# Changing a nanobody against a DUF4433 domain-containing protein

The target, a DUF4433 domain-containing protein from the Terrabacteria group: MRLFHVSEEDSIDIFNPRIPERNDLDKSVGLVWAIDEQRLPNFLTPRNCPRITYHVGEKTSVKDKRVYFTTPDIKHVVIIESKWFEAMKNTSLFIYEFDPKDFELQDSIAGYYISKVRQIPIAKYIISDLFAALFERNVELRVVKNLWDISDRIKGTTLNWSICRMGYAQPRM

The starting nanobody, numbered sequentially along its chain: QVQLQESGGGLVQPGGSLRLSCAASGTGASFDGGGWYRQAPGKERELVASITYSGYKIYAESVEGRFTISRDNVKNTLYLQMNSLKPEDTAMYYCRDGDSGSWGQGTQVTVSS

Folding the sequences together gives this model.
Amino acid sequence: MRLFHVSEEDSIDIFNPRIPERNDLDKSVGLVWAIDEQRLPNFLTPRNCPRITYHVGEKTSVKDKRVYFTTPDIKHVVIIESKWFEAMKNTSLFIYEFDPKDFELQDSIAGYYISKVRQIPIAKYIISDLFAALFERNVELRVVKNLWDISDRIKGTTLNWSICRMGYAQPRM
Amino acid sequence: QVQLQESGGGLVQPGGSLRLSCAASGTGASFDGGGWYRQAPGKERELVASITYSGYKIYAESVEGRFTISRDNVKNTLYLQMNSLKPEDTAMYYCRDGDSGSWGQGTQVTVSS
């Protein structure tokens, strides 16, 4: 199993545990966050970019596969707002890889892992073309004016979906 | 912990201008990603403008062309220049630090003839 952290910051030598912002987590405990390789495309966006991501999971229905994908060979979709297109075009990202030893699964659907101890990356990769990185991974990128209608619909599906940073999205129409 | 304090609100006539400021203090204070939000009575808090880590500026459609977000990372201050103000811009304005997700106390903007 391979675990990653994606950042715009190119000089992170040590990832120290930080108190999570999420209200559903223990705010007295510092965490280092990582994602698995399958979910890496969900983070190939600028920091705070609002987005909807989804991919085919083990329990995904035939109906949802037909409705939410343009062709049968696409298994993963990332959706951003058009206001973020230029930012995404001009952003480089750094992918930090960790030894999974001190990580535990936090969310099996979103593929989140956490560690309560500091982490030193075992490798670092540079991605200067985020569009190319998505396309190489056979990920469909959709650029839409507003995420909210899709966000409301995706929650009722059998897809493995994530909805991220919606506080940075355009307001509901 | 990051602490945010907004200022620069007030009463202004339609077509007028205001400049909002948000000072950040405390451990880890920075605006390497942050935003301005507003909330009118009875409505949800909504995005007005944000600035990305690399400096790209994102605006709500309703304010684009009229408002300008900026930051001064030496002073740890986020700004919102608000021009051509309209009555529908009337709201409590909040800043948010992108790194910590902290909110300020807000500053009232009232646009009234």

All structures and binding outcomes here are computed predictions, not assay results.

## Round 1: p.Tyr53Asn

With p.Tyr53Asn, the predicted complex seems far more loosely bound than the starting design, our current lead. Tyr53, in CDR2, rests against the target's Glu8, whereas the asparagine variant cannot be placed reliably. The shorter amide probably cannot replace the ring's broad surface.

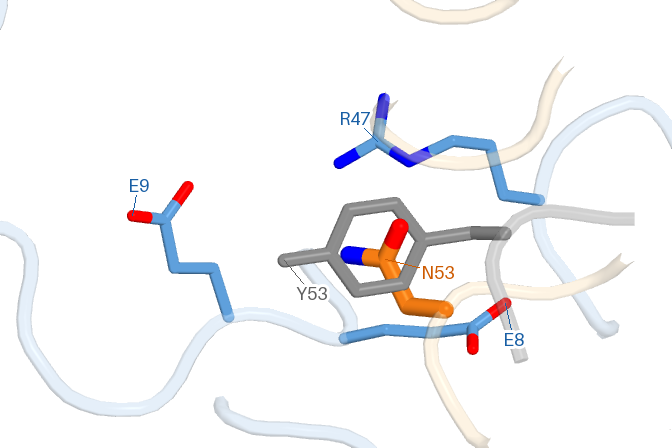
p.Tyr53Asn near Glu8, Glu9 and Arg47, with the old side chain gray, the new one orange and target residues blue. The close-ups each come from a single predicted structure, whose polar contacts are dashed; a bond that most other predictions lack is treated as absent in the text.

## Round 2: p.Gly98Glu

Here p.Gly98Glu sharply lowers predicted binding. Gly98, in CDR3, only grazes the target's Arg47, Asn48 and Tyr168. Glutamate might complement that arginine, but no convincing binding mode emerges, perhaps because there is little room for a side chain.

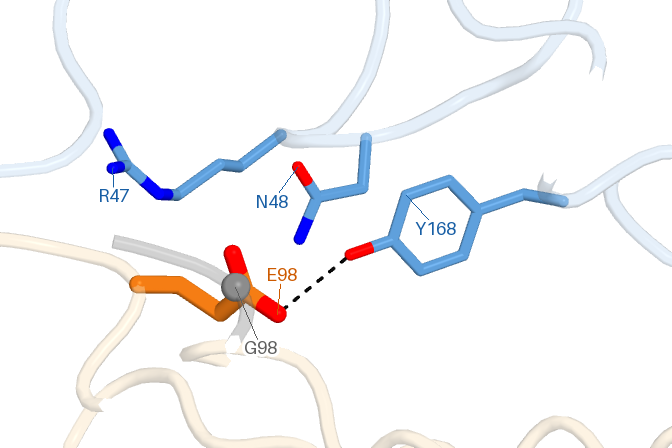
p.Gly98Glu with the target's Arg47, Asn48 and Tyr168.

## Round 3: p.Tyr59Phe

Should p.Tyr59Phe be made, recognition of the target is expected to deteriorate greatly, leaving the nanobody's position uncertain. Tyr59, in CDR2, hydrogen-bonds to the target's Gln170 through its backbone. Phenylalanine could do likewise, so this contact does not explain the loss.

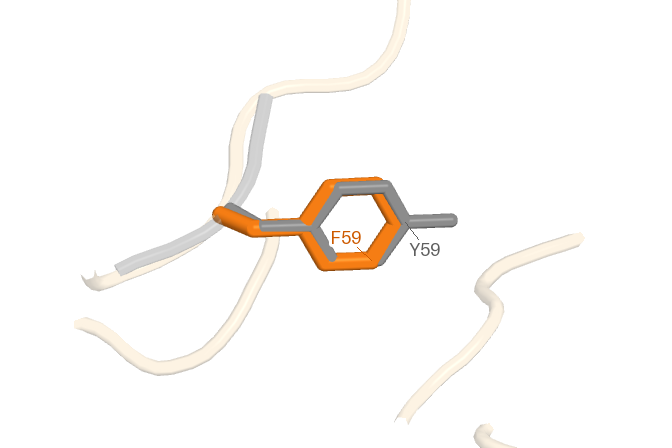
p.Tyr59Phe, with the variant laid onto the earlier design's pose and no target residue close enough to draw.

## Round 4: p.Gly98Tyr

With p.Gly98Tyr, the binder is predicted to grip the target much worse. Glycine's light touch on the target's Arg47, Asn48 and Tyr168 gives way to a poorly defined complex. An acid and an aromatic both fare badly, suggesting that this spot needs glycine's smallness or backbone freedom.

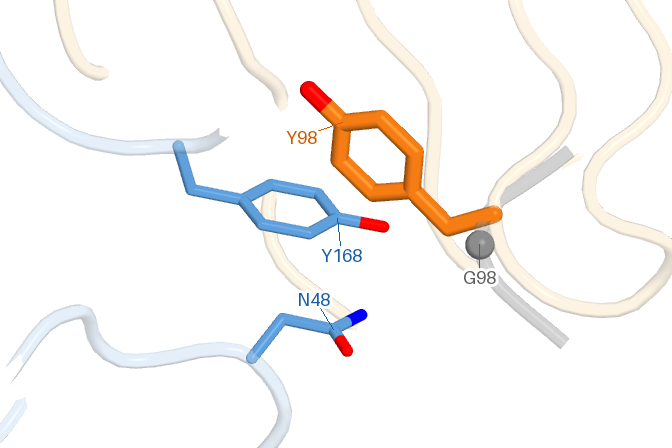
p.Gly98Tyr beside the target's Asn48 and Tyr168.

## Round 5: p.Ile58Val

For p.Ile58Val, the computed result is a large loss of binding relative to the current lead. Ile58, in CDR2, lies against the target's Lys83 and Trp84; with valine, no dependable arrangement appears. Removing just one carbon may loosen a close hydrophobic fit.

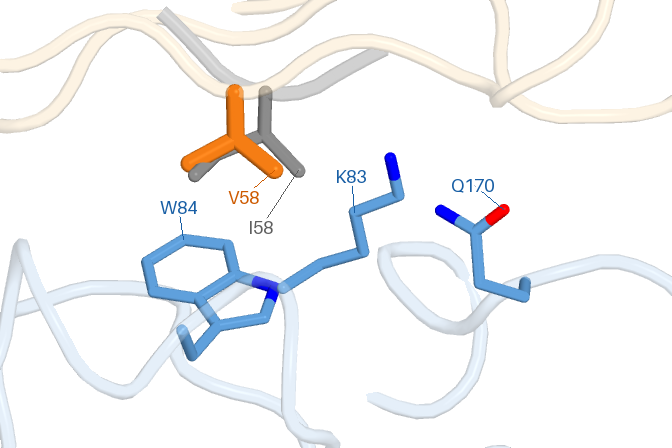
p.Ile58Val with the target's Lys83, Trp84 and Gln170.

## Round 6: p.Asp99Ser

With p.Asp99Ser, the modelled complex seems much more loosely bound. Asp99, in CDR3, forms salt bridges with the target's Arg18 and Arg47. Neutral serine cannot pair with those charges, which may be why the variant has no well-defined position.

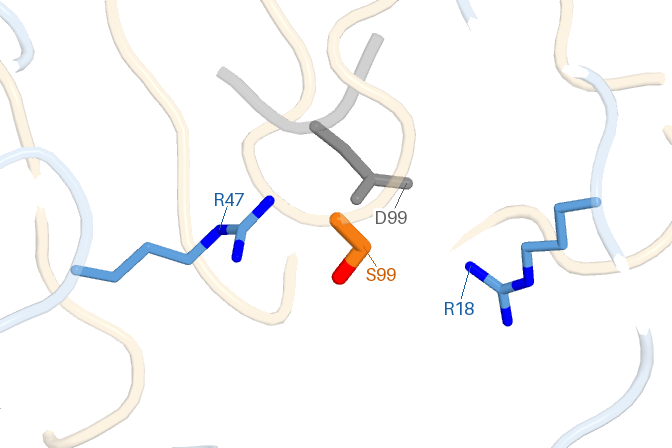
p.Asp99Ser near the target's Arg18 and Arg47.

## Round 7: p.Ser50Gly

Here p.Ser50Gly lowers predicted binding steeply. Ser50, in CDR2, sits against the target's Tyr168, and with glycine the docking becomes uncertain. Deleting even this small side chain could leave a gap or make the backbone too flexible.

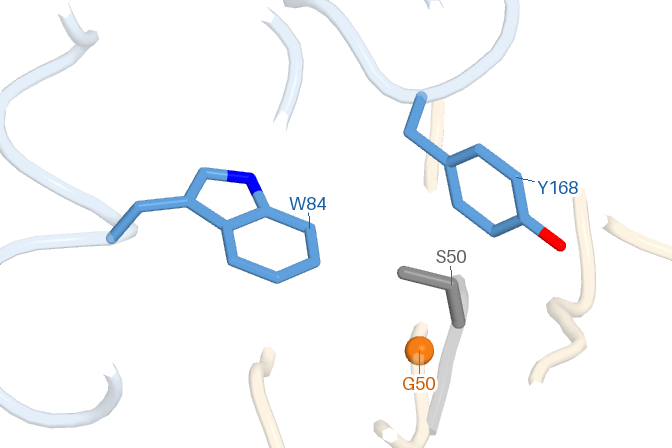
p.Ser50Gly with the target's Trp84 and Tyr168.

## Round 8: p.Tyr53Asp

Should p.Tyr53Asp be made, predicted recognition will deteriorate severely. The ring that lay on the target's Glu8 is gone, and no trustworthy pose remains. Aspartate may repel that glutamate, but neutral asparagine also fares badly, so lost bulk is the likelier common cause.

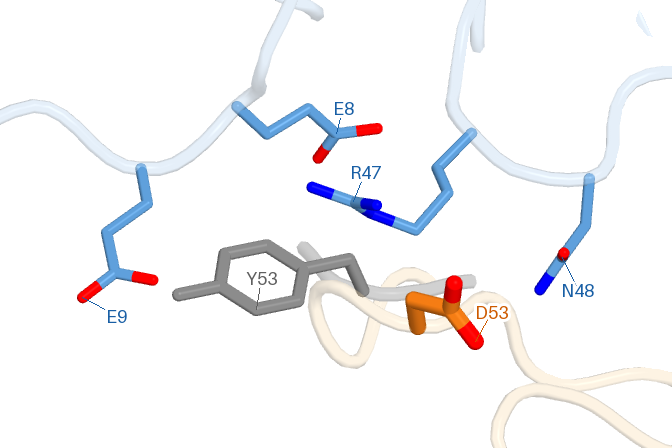
p.Tyr53Asp among the target's Glu8, Glu9, Arg47 and Asn48.

## Round 9: p.Asp99Leu

With p.Asp99Leu, the binder is expected to grip far worse, and its placement is unresolved. Leucine puts a hydrocarbon where aspartate paired with the target's Arg18 and Arg47. Taken with serine, this suggests that the starting design depends on the negative charge.

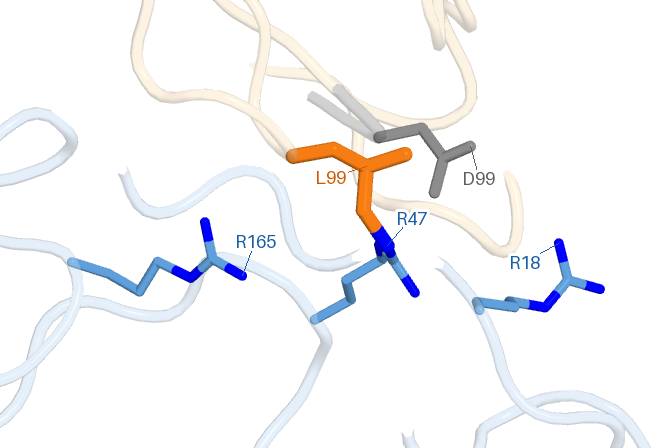
p.Asp99Leu near the target's Arg18, Arg47 and Arg165.

## Round 10: p.Ser54Arg

For p.Ser54Arg, the computed result is a gain in binding over the current lead. Ser54, in CDR2, merely brushes the target's Glu8 and Thr91, whereas arginine forms a salt bridge with Glu8. Its reach and positive charge plausibly account for the gain. This variant becomes the current lead.

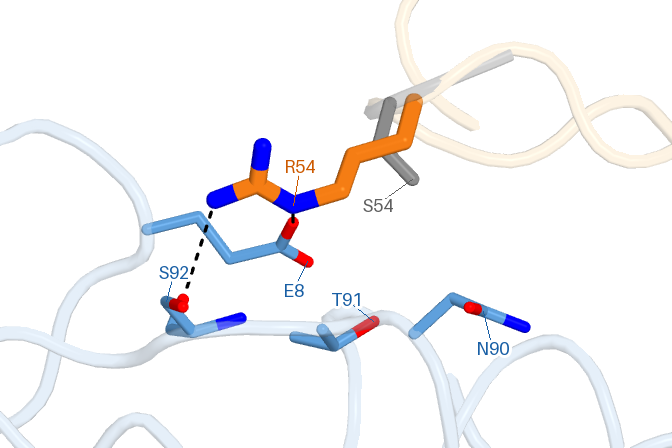
p.Ser54Arg with the target's Glu8, Asn90, Thr91 and Ser92.

## Round 11: p.Tyr53Phe

With p.Tyr53Phe, the predicted complex seems far more loosely bound than the Arg54 lead. Phenylalanine still leans on the target's Glu8, as tyrosine does, but the nanobody shifts. A ring alone is apparently insufficient; the hydroxyl may help set the position, although the contacts do not show how.

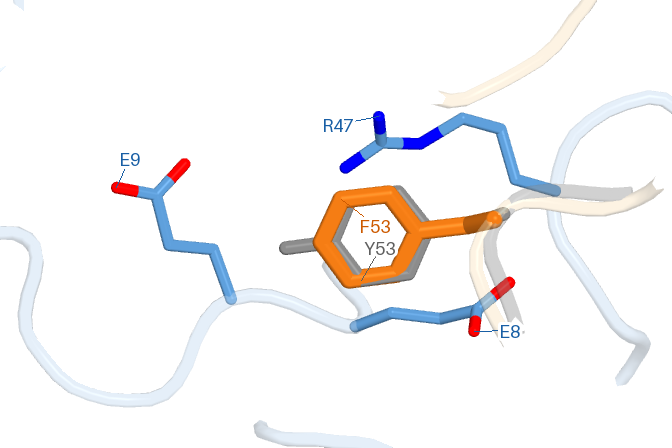
p.Tyr53Phe beside the target's Glu8, Glu9 and Arg47.

## Round 12: p.Ser100Arg

Here p.Ser100Arg raises predicted binding. In CDR3, Ser100 scarcely reaches the target's Glu21, while arginine packs against it, with complementary charge but no evident salt bridge.

Other contacts rearrange too. The binder's Asp32 packs against the target's Arg47 and takes over the salt bridge from Asp99. The backbone of the binder's Gly34 gains a hydrogen bond to the target's Tyr168, while that of its Glu61 loses one to the target's Gln170. The benefit may therefore be partly indirect. The current lead now carries Arg54 and Arg100.

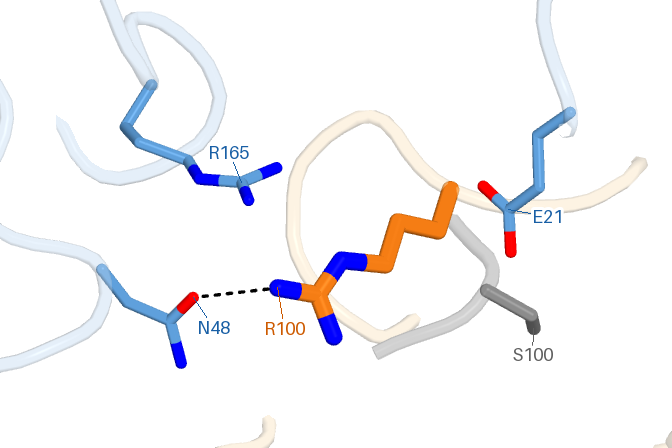
p.Ser100Arg near the target's Glu21, Asn48 and Arg165, with the old binder laid onto the new pose.

## Round 13: p.Gly33Glu

Should p.Gly33Glu be made, recognition is predicted to deteriorate greatly. Gly33, in CDR1, skims the target's Asn48 and Tyr168; the glutamate variant finds no credible fit. A side chain here might crowd the target or disturb the binder's neighboring Asp32 and Gly34.

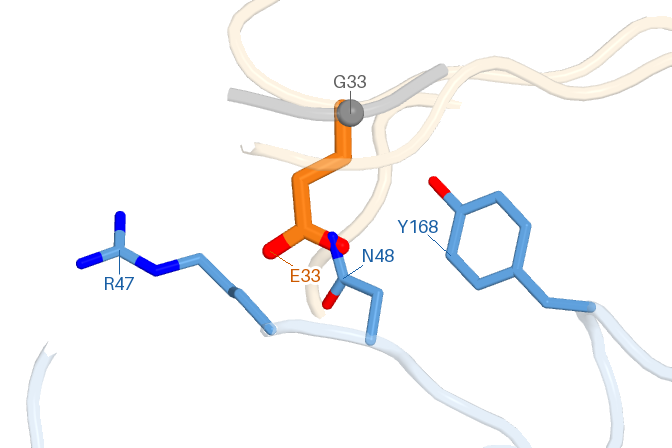
p.Gly33Glu near the target's Arg47, Asn48 and Tyr168, with the variant laid onto the earlier design's pose.

## Round 14: p.Gly101Leu

With p.Gly101Leu, the binder's predicted grip is about the same. Neither residue at this CDR3 position holds a lasting target contact. Elsewhere, the binder's Glu61 regains its backbone hydrogen bond to the target's Gln170. However, the binder's Asp32 stops packing against the target's Arg47, and its Gly34 and Tyr59 lose backbone hydrogen bonds to the target's Tyr168 and Lys83, respectively. The change is not kept.

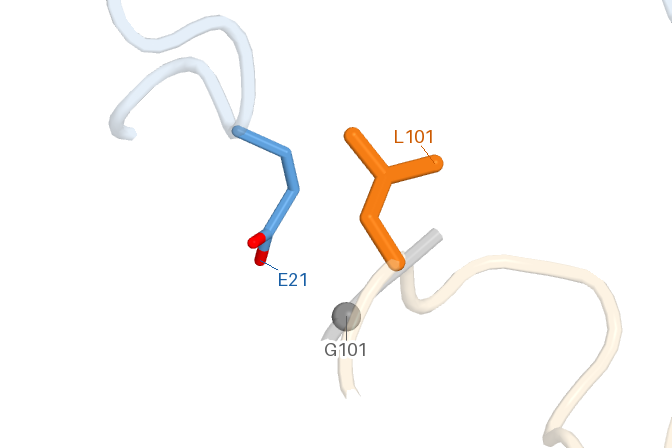
p.Gly101Leu with the target's Glu21.

## Round 15: p.Tyr53Ile

For p.Tyr53Ile, the computed result is a loss of binding relative to the current lead. Tyr53 now touches the target's Glu8 and Arg47; isoleucine keeps only Arg47. The binder's Arg100 also lies close to that like-charged arginine, and its Tyr59 loses the backbone bond to the target's Lys83, although its Glu61 recovers the one to Gln170.

Tyrosine's full length and polar tip seem to suit this site best. The drop is milder than for the other replacements, but the lead differs too, so isoleucine need not be the better substitute.

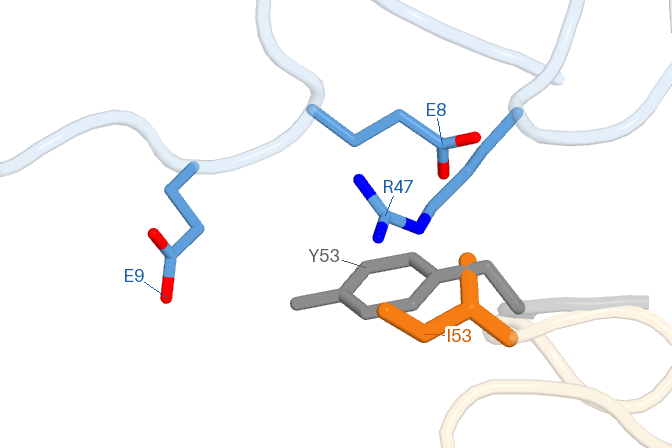
p.Tyr53Ile with the target's Glu8, Glu9 and Arg47.

## Round 16: p.Gly33Pro

With p.Gly33Pro, the modelled complex seems far more loosely bound. Glycine's glancing contact with the target's Asn48 and Tyr168 is replaced by an uncertain docking. Like glutamate, proline adds bulk and restricts the backbone, either of which could upset CDR1.

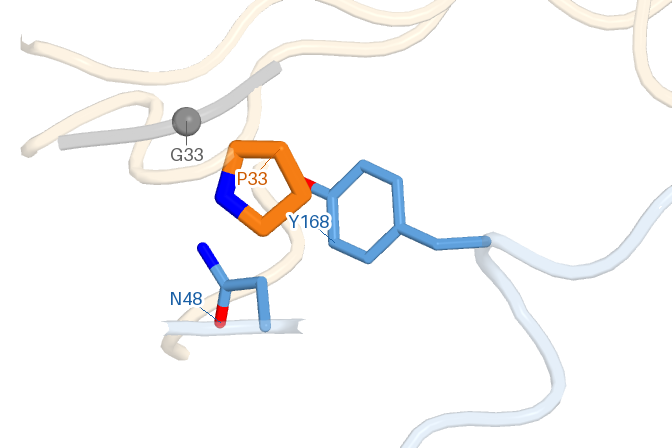
p.Gly33Pro near the target's Asn48 and Tyr168, with the variant laid onto the earlier design's pose.

## What this target wants from a binder

The best design is p.Ser54Arg + p.Ser100Arg, predicted to bind far better than the start, with a confidently modelled interface.

Its sequence: QVQLQESGGGLVQPGGSLRLSCAASGTGASFDGGGWYRQAPGKERELVASITYRGYKIYAESVEGRFTISRDNVKNTLYLQMNSLKPEDTAMYYCRDGDRGSWGQGTQVTVSS

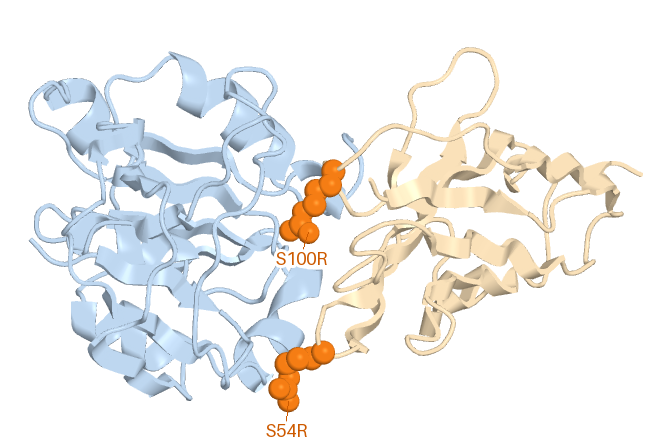
The whole final complex, target pale blue and binder pale orange, with the side chains of p.Ser54Arg + p.Ser100Arg as orange spheres.

The predictions favor a close fit around the target's Tyr168. The binder's Leu47 and Ser50 pack against it, while Asp97 and the backbones of Gly34 and Gly98 hydrogen-bond to it. Alongside, the binder's Tyr37 bonds to the backbone of the target's Gly167, and its Glu46 and Ala60 meet the target's Pro171.

CDR2 covers a helical patch: Thr52 and Ile58 lie on the target's Trp84, Tyr56 on its Ala87 and Asn90, and Tyr59's backbone bonds to its Lys83 and Gln170. The binder's acidic Asp32 and Glu64 pair with the target's Arg47 and Lys83, respectively. Many of these positions are unvaried, so their importance is inferred from contacts alone.

The predicted gains come from placing long, positive side chains at binder positions 54 and 100, beside the target's Glu8 and Glu21; in the final model, both make packing contacts rather than salt bridges. The predictions also favor keeping the binder's Tyr53, Tyr59 and Ile58, whose closest substitutes are costly, along with Ser50 and, at least in the starting design, an acid at 99. They disfavor adding side chains at the binder's Gly33 or Gly98, however unused those positions look.